# Tuning a helical minibinder against a P-type ATPase

The starting design is a 91-residue minibinder that lays its second and third helices across the strands of its target, a transporting P-type ATPase (HAD superfamily, subfamily IC) from Alcaligenaceae.

Target sequence, possibly a single domain: MQIGVLKLAGLETEQCAATLAGALKAINGVNAVEVSFKNSKATVSFNEDQVSSQRLQVAVEDAGYQIAKPVHGEDGACCGGCGG

Starting binder sequence: SNMARNFAANMAKAAEMSDEELNALMLSFTNWALDNFEDDDQEELVGRGRRIIKIAEQYKAGKDPEKALKELHKAAKRAVDLAEEKMARLN

Structure prediction before any mutation:
């Protein structure tokens, strides 16, 4: 069992978030899904023997959304609204 | 915080939890971290959660359940302590 966090782009409504959650949950090996509209992130609990994080990313892109990769200690200020 | 204390209380019972209950608990903790912290702090907290899951899987496998349970409680406490430290810095 693994927890995946997917940063999303293109999430415009809470209904879009709910629809995406249902699509992800339909994938074999996905145990639980929560999509946070306010955070623009999907948290997925899945069985890594049945499904990979790459397959989850493909499913999000197939639903019409983009994955924004998290940035580890990098200069992401411009992507984050240029806060400083 | 209430979430961190609730998580610690639930993790004390982790040996009795089903996989589904443990999944839900870990999802709630991860979402709480996403709600309250920036990406760098989120990654630290998520990493702690993934370690807890790995130890819980070792316990489920039965490979040394007494040791795995002790490690689980230790890992849960460390995750809670880190989360509360980060919450204190926000405020």

Every structure here is modeled, and every binding outcome is a prediction rather than a measurement.

On binder helix 2, N23 hydrogen-bonds to target S45, while L27, T30 and L34 rest on a surface that includes target I3, V5, A32, K41 and T43. Binder N31 hydrogen-bonds to target E34 and T43, and binder D35 to target N39. On helix 3, D39 forms a salt bridge with target K7, and Q42 hydrogen-bonds to target K41. Farther along, binder I53 covers target M1 and I3, whose backbones are held by binder E57 and R50, respectively. This design is the current lead until a variant outranks it.

## Trial 1: D40V

The swap D40V reduces predicted binding. Binder D40, on helix 3, has no lasting contact with the target, and the variant cannot be placed reliably, so contacts do not explain the result. Aspartate often stabilizes the beginning of a helix, a job valine may do less well. The starting design remains the current lead.

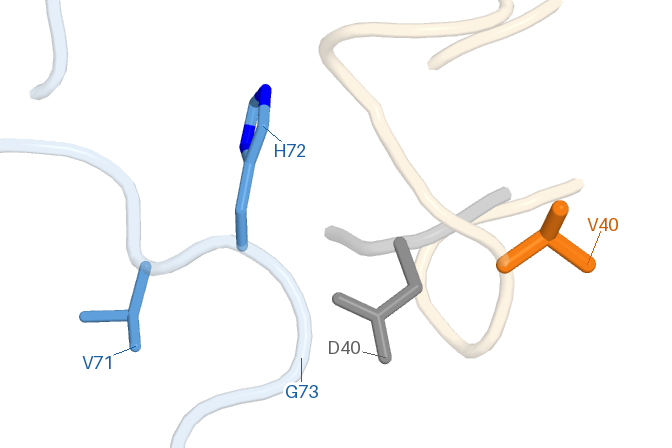
D40V overlaid on the earlier pose, with the old side chain gray, the new one orange, and target V71, H72 and G73 blue. Throughout, dashed lines are the polar contacts of just the one model drawn; the description keeps to bonds found in a majority of the models.

## Trial 2: D35L

With D35L on helix 2, predicted binding is reduced. The aspartate hydrogen-bonds to target N39, which a leucine side chain cannot do. Losing that polar partner is a plausible cause, although the variant's position on the target is too uncertain to confirm it. D35 stays.

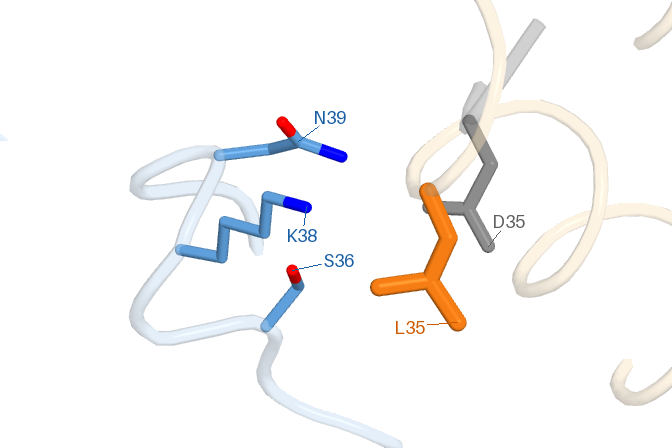
D35L beside target S36, K38 and N39.

## Trial 3: R50W

Making R50W on helix 3 reduces predicted binding. Arginine hydrogen-bonds to the backbone of target I3, whereas the tryptophan variant settles into no dependable arrangement. A bulky, rigid ring may be poorly suited to approaching this strand's backbone, and the swap is dropped.

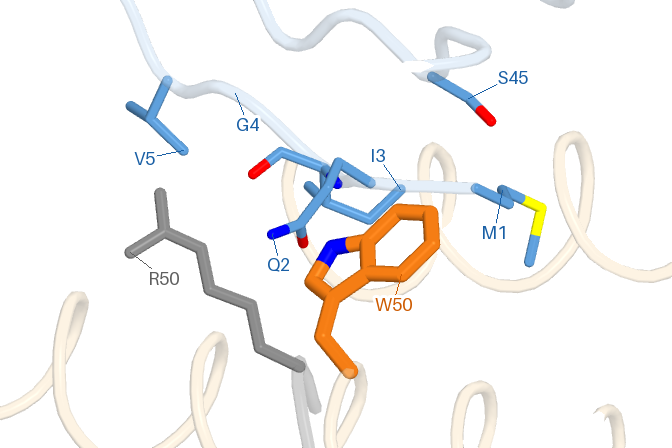
R50W superimposed on the earlier pose, near target M1 through V5 and S45.

## Trial 4: I53K

I53K, also on helix 3, gives reduced predicted binding. Isoleucine lies against the nonpolar target residues M1 and I3. The model offers no trustworthy placement for the variant, but lysine would presumably bring a charge into an oily patch with nothing to balance it. The current lead keeps I53.

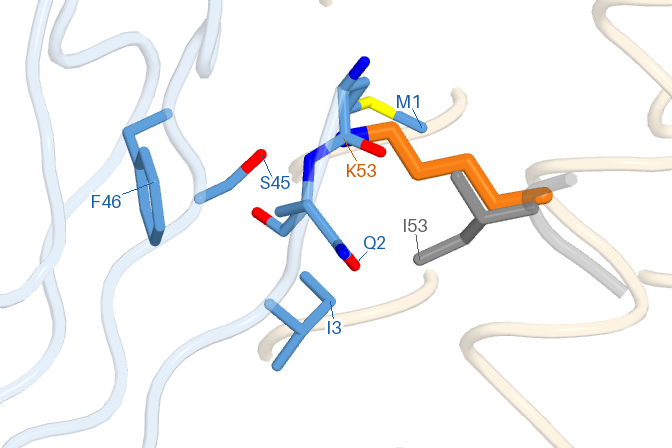
I53K laid over the earlier pose, with target M1, Q2, I3, S45 and F46.

## Trial 5: L34E

After the swap L34E, predicted binding is reduced. This helix 2 leucine touches target V5 and K41. Glutamate might seem a natural partner for the lysine, yet no clear binding mode emerges. The cost of partly burying a carboxylate may outweigh any attraction, and L34 is retained.

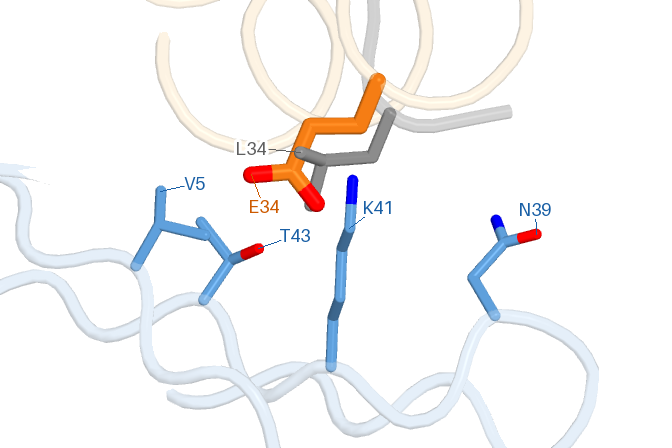
L34E among target V5, N39, K41 and T43.

## Trial 6: T30Q

T30Q reduces predicted binding. The compact threonine on helix 2 sits against target I3 and T43, while the glutamine's contacts cannot be assigned with confidence. A longer, more flexible polar side chain may fit badly where the helix runs close to the sheet. The starting design is still the current lead.

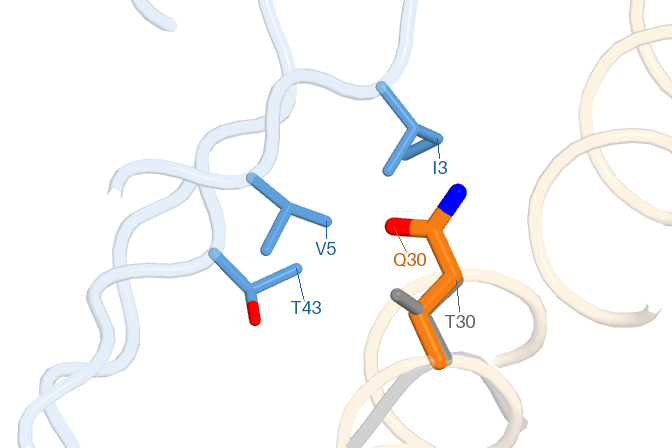
T30Q overlaid on the earlier pose, facing target I3, V5 and T43.

## Trial 7: N31L

With N31L on helix 2, predicted binding is improved. Asparagine hydrogen-bonds to target E34 and T43; leucine gives up those bonds and simply rests against E34. Nearby, binder L27 loses contact with target A32, V33 and S45.

An interface hydrogen bond must repay the cost of pulling its partners away from water, so nonpolar contact with the glutamate's carbon stem may be the better bargain here. The variant becomes the current lead.

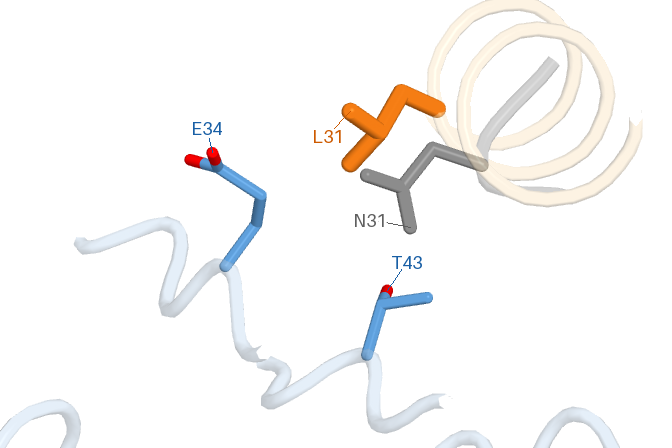
N31L next to target E34 and T43.

## Trial 8: N23S and L27I

Together, N23S and L27I improve predicted binding. Serine keeps the hydrogen bond to target S45 but drops the asparagine's contact with target M1. One turn along helix 2, isoleucine retains the leucine's contacts with target E34 and T43 and adds V44 and S45. Binder E57 also no longer lies close to the like-charged target E48.

A closer fit to the sheet and less repulsion could both contribute, but the effects of the swaps cannot be separated. Both enter the current lead.

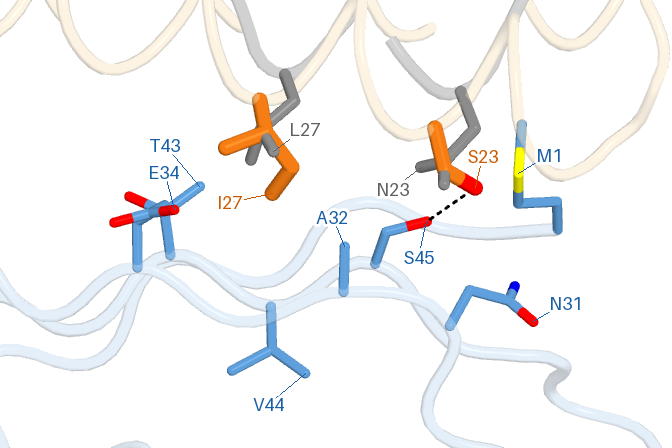
N23S and L27I with target residues including M1, E34, T43, V44 and S45.

## Trial 9: R50W

In this background, R50W greatly reduces predicted binding. Tryptophan lies against target Q2 and I3, but the arginine's hydrogen bond to the I3 backbone is gone. Read alongside trial 3, this suggests that covering more surface does not compensate for leaving a backbone polar group without its partner. The swap is discarded.

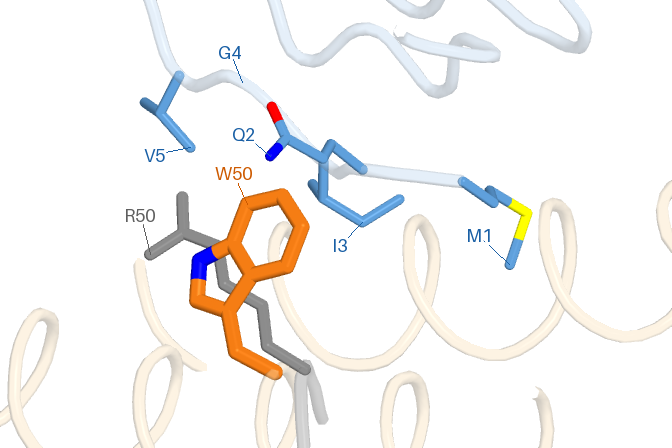
R50W alongside target M1, Q2, I3, G4 and V5.

## Trial 10: V46W

The swap V46W on helix 3 gives reduced predicted binding. Both side chains touch target V5, but the surroundings change. Binder D39 loses its salt bridge to target K7, binder Q42 its hydrogen bond to target K41, and binder L34 its contact with target N39, although binder I27 gains target A32. The large ring probably wedges this end of the interface apart. V46 stays.

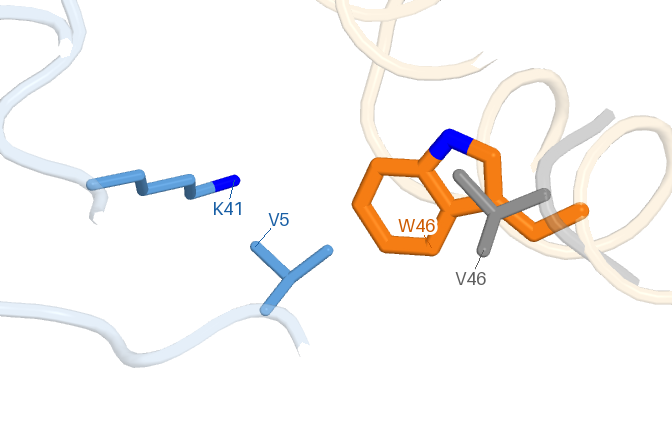
V46W near target V5 and K41.

## Trial 11: R50N

Making R50N improves predicted binding. Asparagine preserves the hydrogen bond to the backbone of target I3 and also nestles against Q2 and I3. On helix 2, binder I27 and T30 now reach target I3 too. A short amide may let the helices settle closer while supplying the bond that tryptophan lacks. N50 joins the current lead.

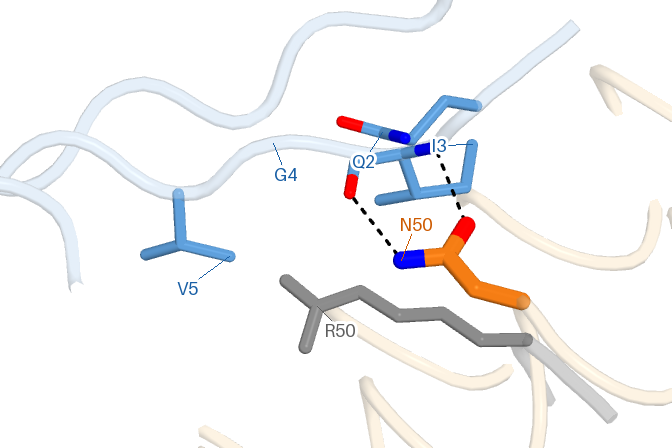
R50N beside target Q2, I3, G4 and V5.

## Trial 12: L34H and H73E

When L34H is paired with H73E, predicted binding is reduced. In the current lead, binder L34 touches target K41; histidine reaches target V5 and N39 as well. Meanwhile binder I27 gains target A32 but loses I3, T43 and S45. Binder position 73, on helix 4, makes no persistent target contact in either form.

The ring may shift helix 2, or the new charge may affect the binder's fold. Neither swap can be singled out, and neither is kept.

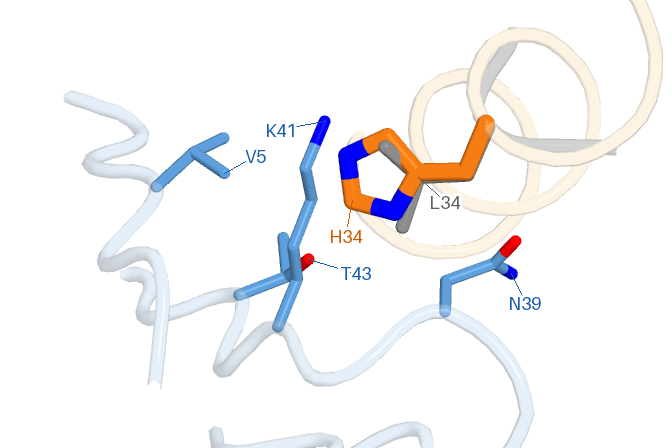
L34H surrounded by target V5, N39, K41 and T43.

## Trial 13: L22M

L22M leaves predicted binding essentially unchanged. Leucine and methionine both lean on target M1 from helix 2, and binder I27 loses its contact with target I3. Either nonpolar side chain appears adequate here, and the current lead keeps L22.

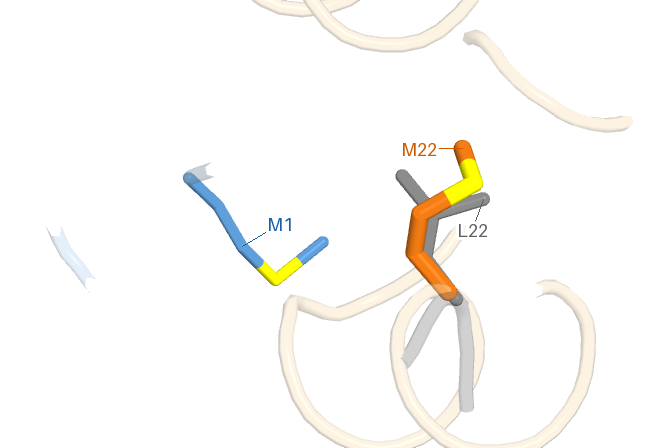
L22M next to target M1.

## Trial 14: V80G

With V80G on helix 4, predicted binding is improved. Neither residue has a stable contact with the target. Elsewhere, binder I27 loses target I3 and S45, and binder T30 loses target I3, so the contacts do not account for the gain. Glycine usually destabilizes helices, which makes this a poor basis for a general rule. The variant becomes the current lead.

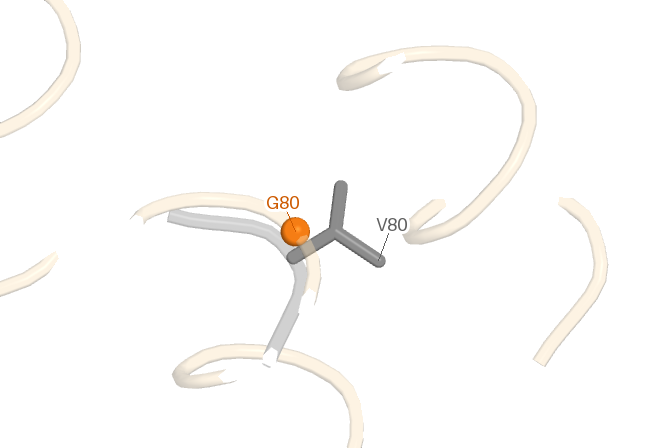
V80G, with no target residue near enough to be drawn.

## Trial 15: S23N and N50R

Combining S23N and N50R, which both restore starting residues, greatly reduces predicted binding. The hydrogen bonds to target S45 and the I3 backbone survive, and binder N23 touches target M1 again. Binder I27 regains target S45, and binder I53 regains target I3. However, R50 lacks the asparagine's close fit against target Q2 and I3, and binder V46 loses target I3.

The result agrees with trial 11 and suggests that shorter side chains make these bonds with a better fit, though each swap's share is unknown. S23 and N50 stay.

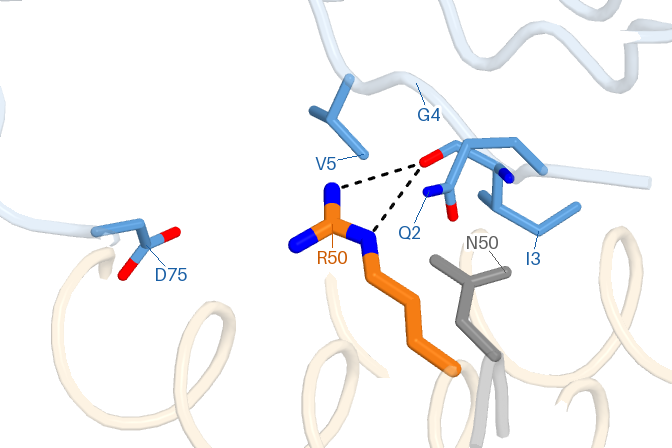
N50R with target Q2, I3, G4, V5 and D75.

## Trial 16: L34Q and V46I

After L34Q and V46I, predicted binding is about the same. Glutamine keeps the leucine's contact with target K41, gives up target N39 and hydrogen-bonds to target T43. Isoleucine touches target I3 just as valine does. Both look tolerable, being milder changes than the charge or rings tried at these positions, although opposite effects could be canceling. Neither is carried forward.

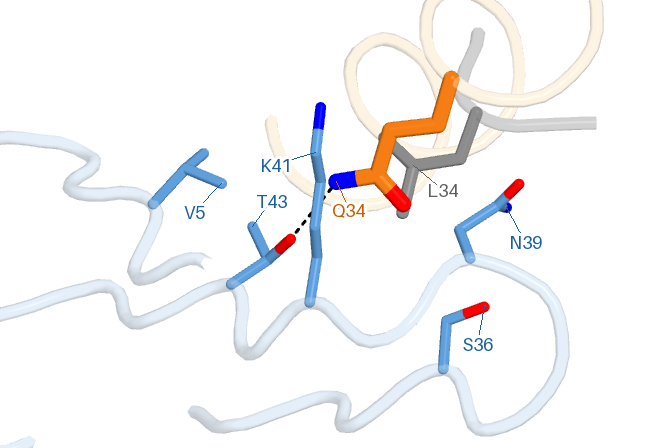
L34Q among target V5, S36, N39, K41 and T43.

## Trial 17: D19E and L31F

The helix 2 swaps D19E and L31F together reduce predicted binding. Binder D19 only grazes target M1, whereas the longer glutamate rests against it. Phenylalanine keeps the leucine's contact with target E34 and extends to S36. These added contacts do not explain the decline. The ring may be too bulky, or the carboxylate poorly placed beside methionine, and the current lead takes neither.

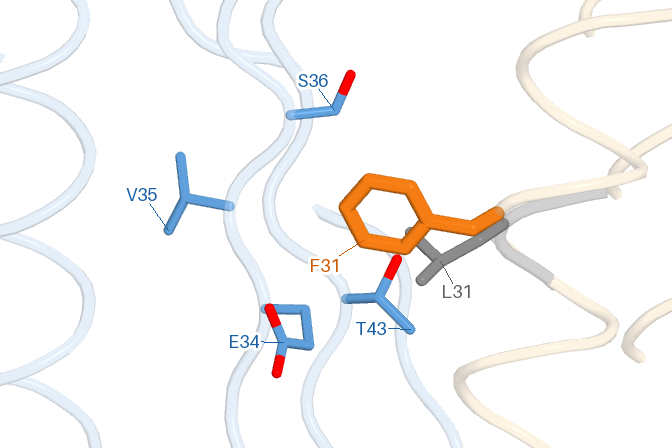
L31F facing target E34, V35, S36 and T43.

## Trial 18: K54Y

K54Y on helix 3 leaves predicted binding effectively unchanged. Lysine forms a salt bridge with target E48, while tyrosine finds no consistent partner. Binder I27 gains target I3 and S45, and binder T30 gains target I3. Either the salt bridge contributes little or these contacts offset its loss. K54 is retained.

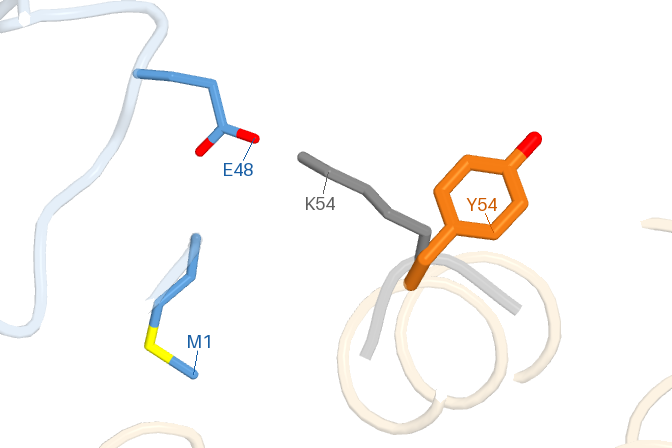
K54Y near target M1 and E48.

## The final design

The best design carries N23S, L27I, N31L, R50N and V80G. Its predicted binding is greatly improved over the start, and its interface is modeled with confidence.

Final binder sequence: SNMARNFAANMAKAAEMSDEELSALMISFTLWALDNFEDDDQEELVGRGNRIIKIAEQYKAGKDPEKALKELHKAAKRAGDLAEEKMARLN

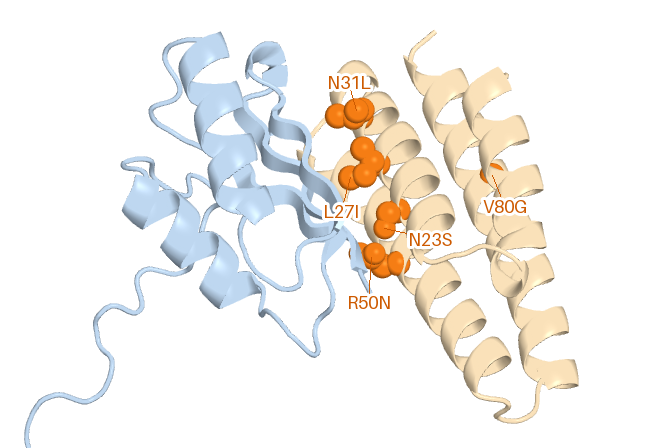
The whole final complex, with the target pale blue, the binder pale orange, and side chains that differ from the start as orange spheres.

## What this target wants from a binder

Along binder helix 2, the predictions favor small or medium, uncharged side chains against the target's sheet: I27 on target A32 and E34, T30 on target T43, L31 on target E34, and L34 on target N39 and K41. Glutamine may also serve at position 34. Polar residues flank this strip, with S23 bonding to target S45 and D35 to target N39. The gain from S23 and I27 is seen only as a pair.

On helix 3, the clearest preference is for asparagine at position 50, which both bonds to the backbone of target I3 and fits closely against the strand. Aliphatic residues suit binder positions 46 and 53, covering target I3 and M1 with help from M26 and L22 on helix 2. Binder D39 and Q42 supply acidic and polar partners for target K7 and K41, whereas the salt bridge from binder K54 appears dispensable. Away from the interface, D40 and G80 are favored over valine for reasons the contacts do not reveal.

The predictions disfavor tryptophan at binder positions 46 and 50, glutamate at 34, lysine at 53, glutamine at 30 and leucine at 35. Overall, they favor compact side chains that fit the strands over larger ones that merely touch more of the target.